The target was dihydrofolate reductase from Sutterella, the enzyme that reduces dihydrofolate to tetrahydrofolate. The site spanned two helical stretches and their neighbouring loops, with a hydrophobic patch bordered by charged residues.

Target sequence: MLQLIVARARNGVIGGENRMLWHVPEDFRFFKSTTMGSPVVMGRKTRESIGRALPGRRNIAVSRRADWHPDGTEVFPTLAAALAAASDGAENVFVIGGGEIYRQSLPQVERAYVTVIDEDFEGDTVFPDLPEAEWTMTVLDRLEPTETRPFAVEFRRYDRR

Starting minibinder, 63 residues: MDFSKFGFTKEEKEELEKIYEKIKNDKATDEELQKAFKLIFKKVKEFTGKRKDADRAQLEVFL

The two are predicted to dock like this:
Amino acid sequence: MLQLIVARARNGVIGGENRMLWHVPEDFRFFKSTTMGSPVVMGRKTRESIGRALPGRRNIAVSRRADWHPDGTEVFPTLAAALAAASDGAENVFVIGGGEIYRQSLPQVERAYVTVIDEDFEGDTVFPDLPEAEWTMTVLDRLEPTETRPFAVEFRRYDRR
Amino acid sequence: MDFSKFGFTKEEKEELEKIYEKIKNDKATDEELQKAFKLIFKKVKEFTGKRKDADRAQLEVFL
Repeated sequence: MLQLIVARARNGVIGGENRMLWHVPEDFRFFKSTTMGSPVVMGRKTRESIGRALPGRRNIAVSRRADWHPDGTEVFPTLAAALAAASDGAENVFVIGGGEIYRQSLPQVERAYVTVIDEDFEGDTVFPDLPEAEWTMTVLDRLEPTETRPFAVEFRRYDRR
Repeated sequence: MDFSKFGFTKEEKEELEKIYEKIKNDKATDEELQKAFKLIFKKVKEFTGKRKDADRAQLEVFL
């Protein structure tokens, strides 16, 4: 099953050039527990932002750069090639970003894990709303605002109808 | 992660090592996650002067 995992702001923003927009360690735990043991597929900029291969998961990156060989990561020139490789011998495959890779993969995604940061943020990359006509949404968990984190966080699973 | 860097005190290193083992085994509580997250960000940013290094340290520890 092709799946996707993303954290997005209330206004849809998912990132601004190599910067974490929010500090929510509970979302990192959710990401890790959800993807562990499965292949993860990402763009070059996402791999560079992480700075290493993610442990315990087959790391696959999309790039046309012939001279880019990140440790512990298989590189393919197209998303189609990356997804074909990731699906070989795997029950689940997770697209983990960035924005262009999310956009290209979304038509094929059957399940999306979306963490909603209930606040607007400024950023240059957006993840779209998933319409109810096409997706069934289940709330998996919710964190209420605290003094040090003044916004709610909602962990959602979207299943394609 | 090597907690012998970035100016952690002895007490901070001991606590972070305990929490890191729990993170690796998916056993850390929300409070432990938040404590480790804040301390790593603060000390790495203070030591390097760069938010980017602190962000990357977070990704190394938590993902």

On the target, M20, P25, F28, F31, I50 and L54 supplied the nonpolar surface, while H23, E26, R29, E48, R52 and R57 offered polar groups. The binder's second helix lay along the target from H23 to R29. Its third helix and C-terminal residue reached the target's M20, F28, F31 and the stretch from E48 to R57. All structures and binding effects described here were predicted by computation, and none was measured in a laboratory.

## Candidate 1: D30E and K38Y

Making D30E and K38Y in the second helix gave a poorer predicted binder than the starting design. Binder D30 had formed a salt bridge with target R29 while lying near the like charge of target E26, and binder K38 had only grazed target T148. The candidate could not be placed reliably on the target, so no new contacts explained the loss. Both substitutions were dropped.

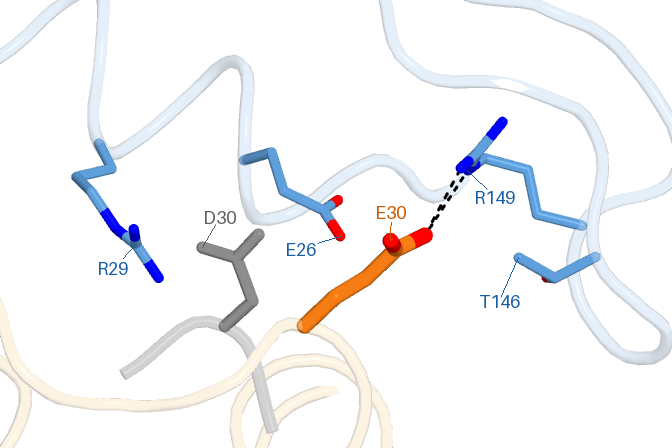
D30E beside target E26 and R29, with the old side chain in gray, the new one in orange and target residues in blue. The close-ups each come from a single predicted structure, whose polar contacts are dashed; only those that persist from model to model count as bonds in the text.

## Candidate 2: L63V

L63V, at the binder's C-terminus, left predicted binding about the same. Like leucine, valine rested against target F28, F31 and L54 and made a backbone hydrogen bond to target R57. Elsewhere, binder K38 gained a hydrogen bond to target T148. The patch appeared to accept a shorter aliphatic side chain without rewarding it, and the starting design remained the running best.

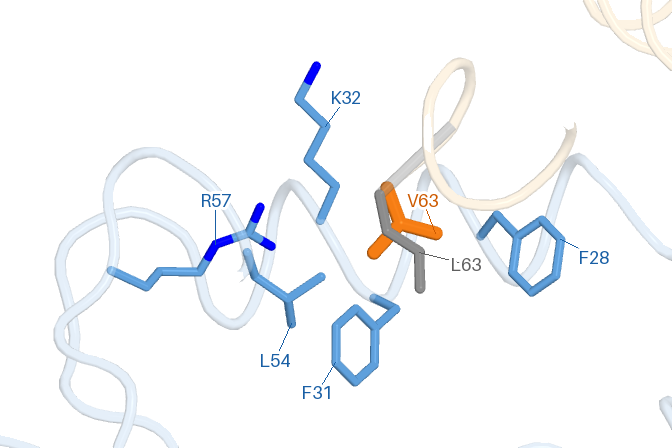
L63V among target F28, F31, L54 and R57.

## Candidate 3: I23T and F41L

With I23T and F41L, the design became a poorer predicted binder. In the first helix, I23 had made a backbone hydrogen bond to target K32, and in the second, F41 had leaned on target H23. No dependable model of the new complex emerged. Losing the aromatic ring or making the first helix more polar could each have contributed, and neither change was kept.

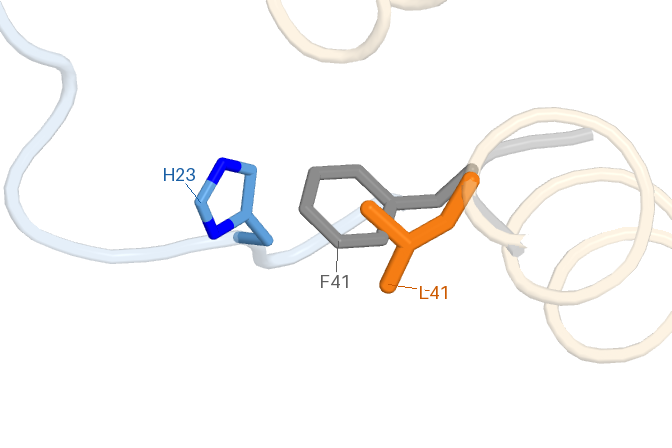
F41L next to target H23.

## Candidate 4: D26N and R56E

The candidate carrying D26N and R56E was a poorer predicted binder and was set aside. Loop residue D26 had no lasting target contact, and asparagine only brushed target R29. In the third helix, R56 had hydrogen-bonded to the backbone of target E48 and lain against target G51, whereas glutamate just reached target S49. Glutamate cannot donate a hydrogen bond to a backbone carbonyl, which made R56E the likelier cause, although it was not tried alone.

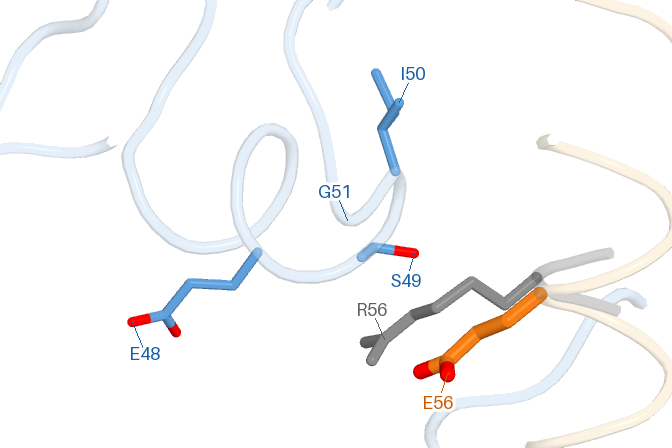
R56E alongside target E48, S49, I50 and G51.

## Candidate 5: F37L and F41L

F37L and F41L together produced a far poorer predicted binder. Both rings had projected from the second helix, F37 onto target H23, P25 and F28, and F41 onto target H23. The double leucine variant had no trustworthy placement and was discarded. Leucine is hydrophobic but lacks a flat aromatic face, so the pair may have fitted this surface less well.

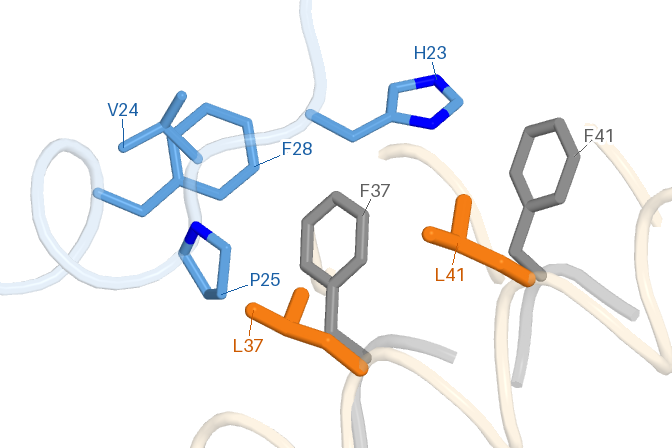
F37L and F41L laid onto the earlier design's pose, near target H23, P25 and F28.

## Candidate 6: D30E and R51L

Combining D30E with R51L made a much poorer predicted binder, so the starting design stood. Binder D30 had paired with target R29, while R51 in the third helix had hydrogen-bonded to target H23 and the backbone of target M20. A leucine side chain can make neither of those hydrogen bonds. That was a plausible cost, but the new binding geometry was uncertain and D30E may have shared the blame.

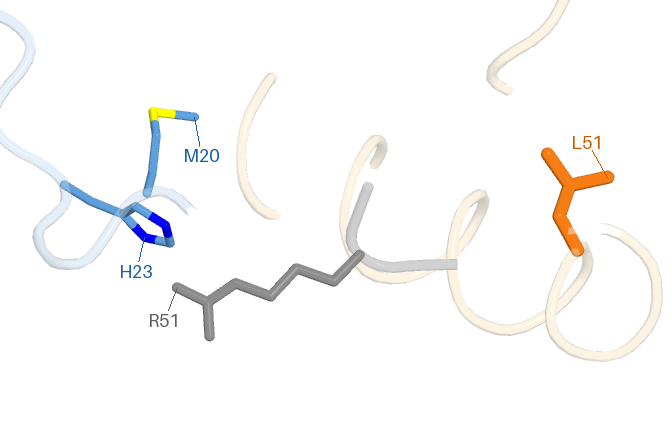
R51L superimposed on the earlier design's pose, with target M20 and H23.

## Candidate 7: L59F

The single substitution L59F yielded a better predicted binder. Leucine at this third-helix position had touched target F28 and I50, and phenylalanine kept both while extending to target M20 and S49. Binder F37 also picked up target M20, although binder E60 lost its backbone hydrogen bond to target R52. The larger ring probably filled the mostly nonpolar space more completely, outweighing the lost bond. This candidate became the running best.

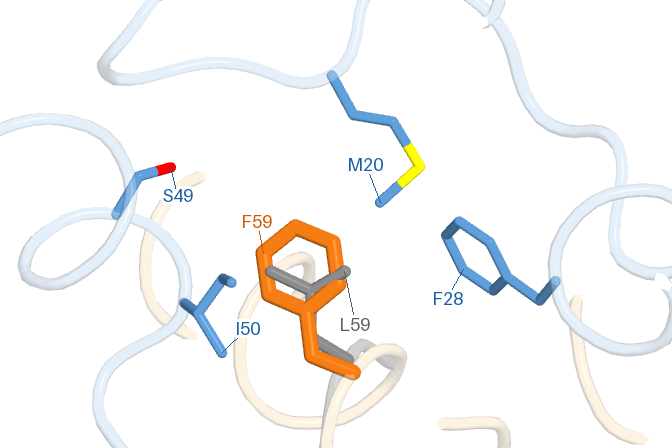
L59F among target M20, F28, S49 and I50.

## Candidate 8: F37I and R56T

F37I with R56T was a far poorer predicted binder than the new running best and was not retained. Binder F37 had covered target M20, H23, P25 and F28, and binder R56 had engaged target G51 and the E48 backbone. The variant's position on the target was unresolved. Threonine lacks arginine's reach, and both new residues are beta-branched, a shape that helices tend to disfavor, so either substitution could have hurt.

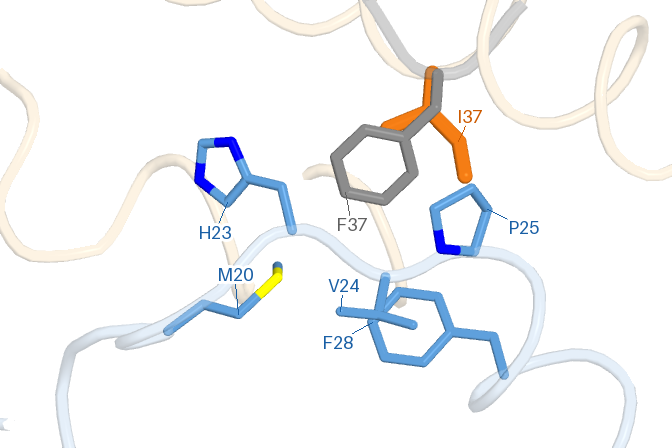
F37I laid onto the earlier design's pose, facing target M20, H23, P25 and F28.

## Candidate 9: Q34N and Q58L

Introducing Q34N and Q58L gave a better predicted binder, and both were carried forward with L59F. In the second helix, N34 kept glutamine's contact with target P25 and its hydrogen bond to target E26. In the third, Q58 had rested on target M20, whereas L58 only skimmed target M20 and F28. Binder F62 lost its contact with target P25. These contacts did not explain the gain, though a less flexible amide or a nonpolar residue beside the hydrophobic patch might have helped.

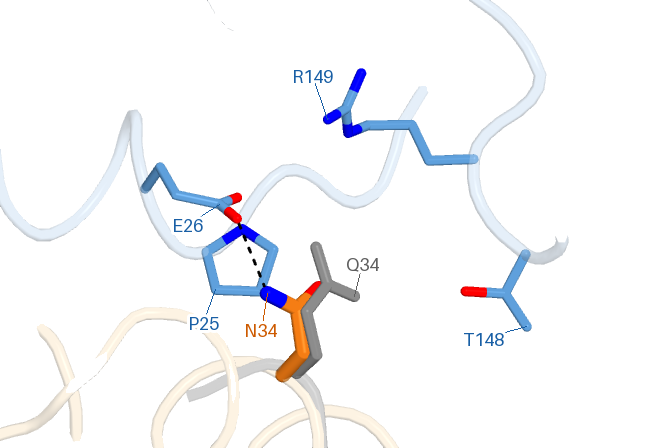
Q34N near target P25, E26, T148 and R149.

## Candidate 10: F37I and R56G

Pairing F37I with R56G resulted in a far poorer predicted binder, and the running best was unchanged. Isoleucine still met target H23, P25 and F28, but glycine gave up arginine's hold on target E48 and G51 and merely brushed target S49 and I50. Although binder L58 gained target H23, binder L33 lost target R29, N34 lost its hydrogen bond to target E26, and F59 lost target F28. Glycine may have loosened the third helix, but its effect could not be separated from isoleucine's.

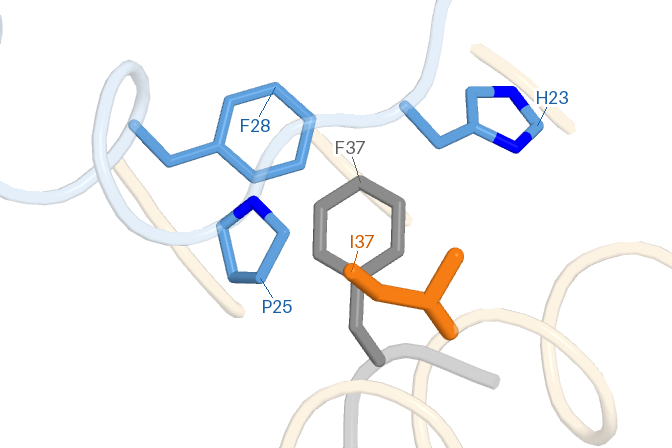
F37I opposite target H23, P25 and F28.

## Candidate 11: D30W and L33K

D30W and L33K, a turn apart in the second helix, made the design a much poorer predicted binder. Both original residues had engaged target R29, D30 through a salt bridge and L33 through packing. No reliable complex was obtained. Lysine may have been repelled by that arginine, or tryptophan may have been too bulky, and the pair was rejected.

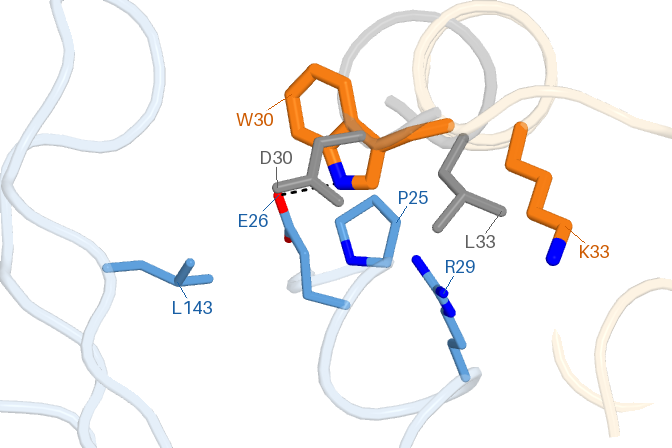
D30W and L33K with target P25, E26, R29 and L143.

## Candidate 12: D30S and N34H

With D30S and N34H, the candidate was neither a better nor a poorer predicted binder, and it was not adopted. Serine gave up the salt bridge to target R29 but replaced the like-charge approach to target E26 with a hydrogen bond, changes that may have cancelled out. Histidine preserved asparagine's contacts with target P25 and E26 and added packing against the latter, to no evident benefit.

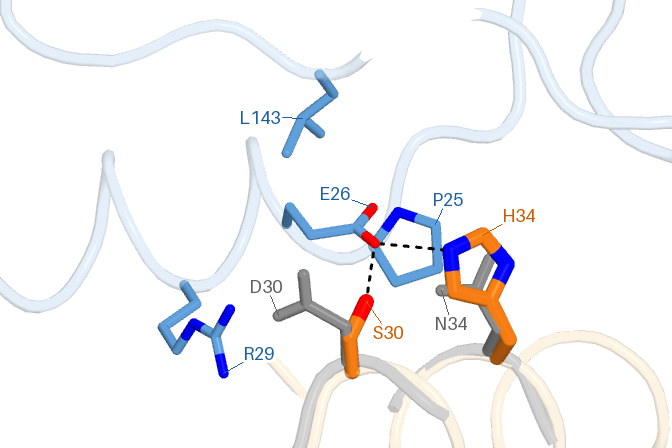
N34H and D30S beside target P25, E26 and R29.

## Candidate 13: L33V

On its own, L33V gave a poorer predicted binder. Leucine had lain against target R29, while valine made only glancing contact with target P25 and R29. Binder N34 also lost its contacts with target P25 and E26, and binder F59 lost target M20. Leucine's extra length seemed to help seat the second helix and, through it, the wider interface. L33 stayed in the running best.

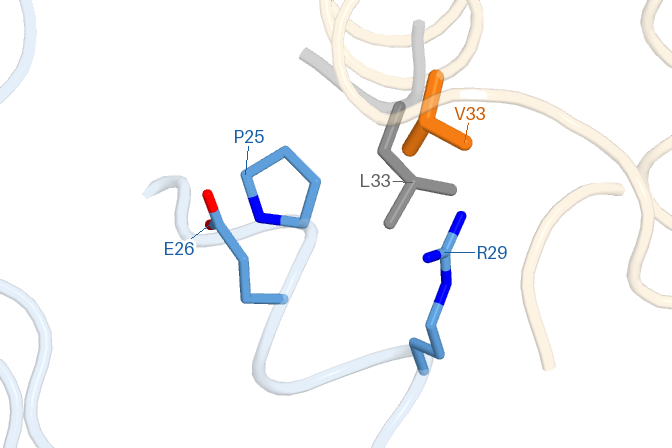
L33V near target P25, E26 and R29.

## Candidate 14: F37A and K52R

F37A and K52R together produced a better predicted binder, which became the running best. Alanine kept only target P25 of the ring's former partners, but binder L58 now settled against the other partners, target H23 and F28, and binder F62 regained target P25. In the third helix, K52 had made no lasting contact, whereas the binder's new R52 hydrogen-bonded to the backbone of target E48. A small residue at position 37 may have let the third helix close onto the patch, though the new hydrogen bond could equally have driven the gain.

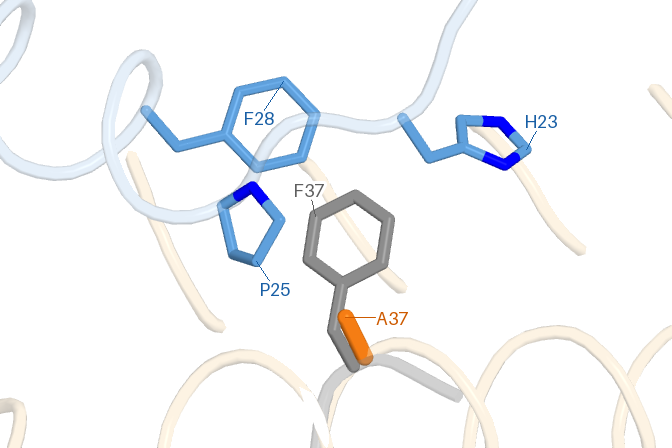
F37A facing target H23, P25 and F28.

## Candidate 15: I40V and F41Y

I40V and F41Y, both in the second helix, left predicted binding essentially unchanged and were not kept. Position 40 had no steady partner on the target with either residue. Tyrosine lay against target H23 as phenylalanine had, suggesting that either ring served and the hydroxyl added little.

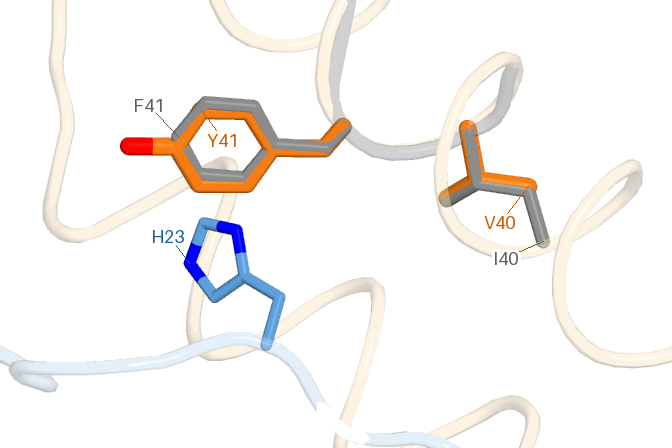
F41Y and I40V with target H23.

## Candidate 16: K27E and D30S

The combination of K27E and D30S was a comparable predicted binder, so the running best stood. Binder loop position 27 made no persistent target contact with either charge. Serine kept aspartate's packing against target E26 and traded the salt bridge with target R29 for a hydrogen bond to E26, apparently an even exchange. Binder L33 also gained contact with that glutamate.

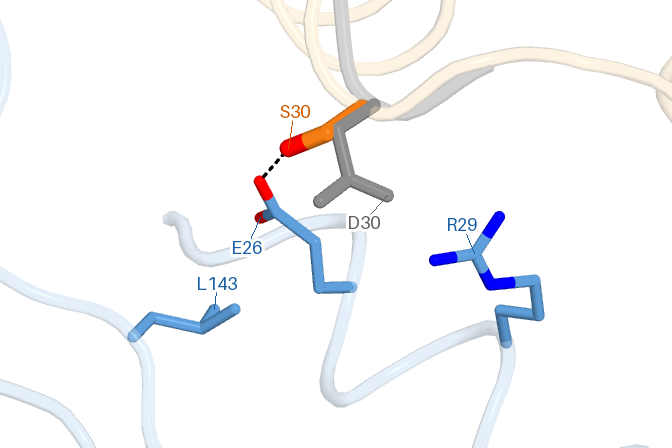
D30S next to target E26, R29 and L143.

## Candidate 17: L33V and L63I

L33V together with L63I made a far poorer predicted binder, and both leucines were retained. Valine held target P25 but lost target R29, and binder F62 came away from target P25. Isoleucine preserved the terminal contacts with target F28, F31, L54 and R57. Suspicion fell mainly on L33V, which had already hurt alone, although L63I or the changed background may have deepened the loss.

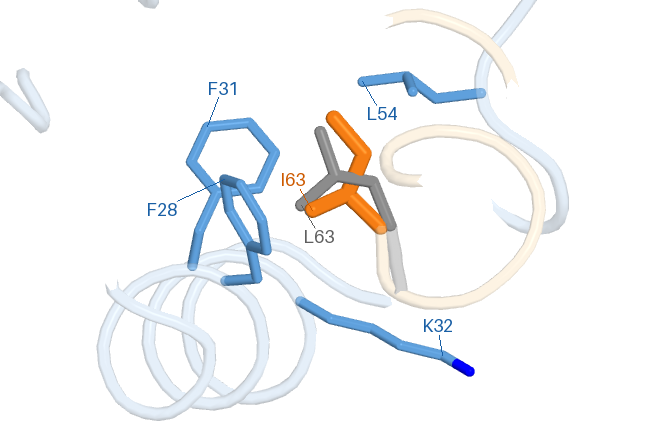
L63I among target F28, F31, K32 and L54.

## Candidate 18: D30S

Tried alone, D30S made no appreciable difference to predicted binding. Serine again hydrogen-bonded to target E26, and binder L33 again gained contact there. This isolated change suggested that aspartate's salt bridge to target R29 was dispensable when the repulsion from target E26 was relieved in return. The running best kept D30.

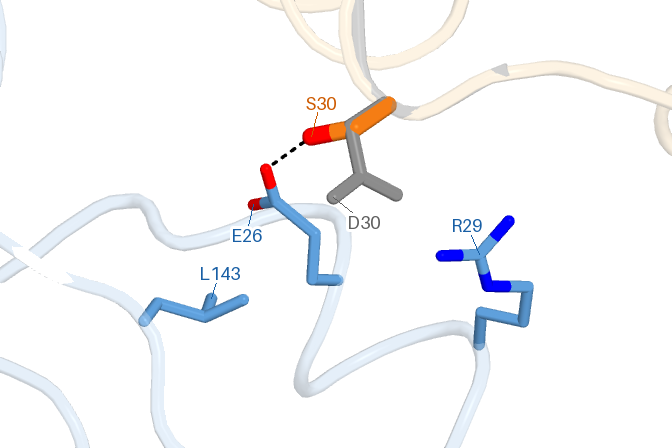
D30S with target E26, R29 and L143 around it.

## Candidate 19: D30S and K45L

D30S plus K45L gave a predicted binder on a par with the running best, and neither was carried forward. Serine made the same exchange of target R29 for a hydrogen bond to target E26. Position 45 in the second helix had no stable target contact as lysine or leucine. A new hydrogen bond from binder K38 to target T148 brought no clear advantage.

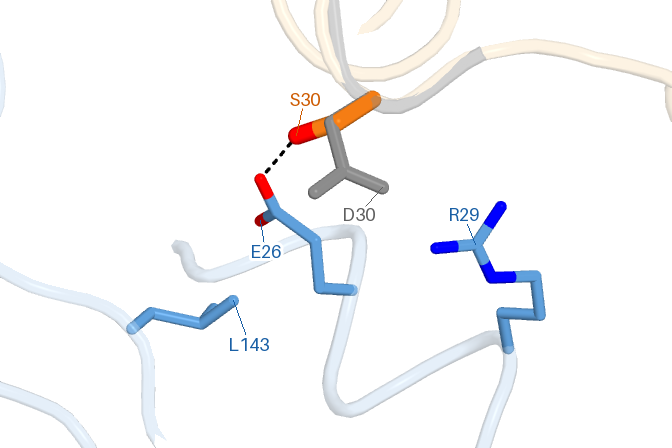
D30S near target E26, R29 and L143.

## The final design and what the target favored

The best design overall was candidate 14, which carried Q34N, F37A, K52R, Q58L and L59F. It was a far better predicted binder than the starting design, and its interface was modelled with confidence.

Final sequence: MDFSKFGFTKEEKEELEKIYEKIKNDKATDEELNKAAKLIFKKVKEFTGKRRDADRALFEVFL

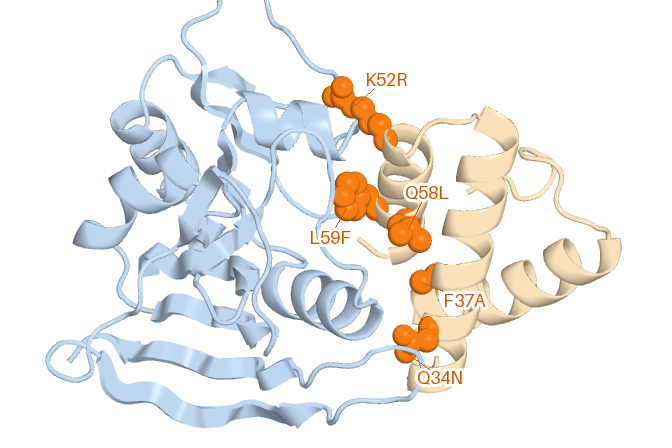
The whole final complex, with the target in pale blue, the binder in pale orange and side chains that differ from the start as orange spheres.

The predictions favored a hydrophobic face at the binder's C-terminal end, with L58, F59, F62 and L63 gathered around target F28. The clearest preference was for phenylalanine over leucine at position 59, where the ring reached from target M20 to I50; this was the only gain traced to a single substitution. Binder position 63 accepted leucine or valine against target F28, F31 and L54.

Beside that patch, the predictions favored polar side chains able to reach the target's backbone. Binder R52 and R56 both hydrogen-bonded to it at E48, and binder R51 and D55 did so at M20. Every candidate that replaced binder R51 or R56 was a poorer predicted binder, though each also carried a second substitution.

Along the second helix, the models favored leucine at position 33 against target P25 and R29, and a hydrogen-bond donor at 34 for target E26. An aromatic ring at 41 suited target H23, and position 30 accepted aspartate or serine. Alanine at 37 did well alongside K52R, whereas leucine and isoleucine there appeared only in much poorer predicted binders. Substitutions at binder positions 27, 40 and 45, which lacked steady target contacts, showed no benefit. The predictions argued most directly against shortening L33 to valine and, on the evidence of paired substitutions, against glutamate or tryptophan at 30, lysine at 33, leucine at 41, and removing the arginines at 51 and 56.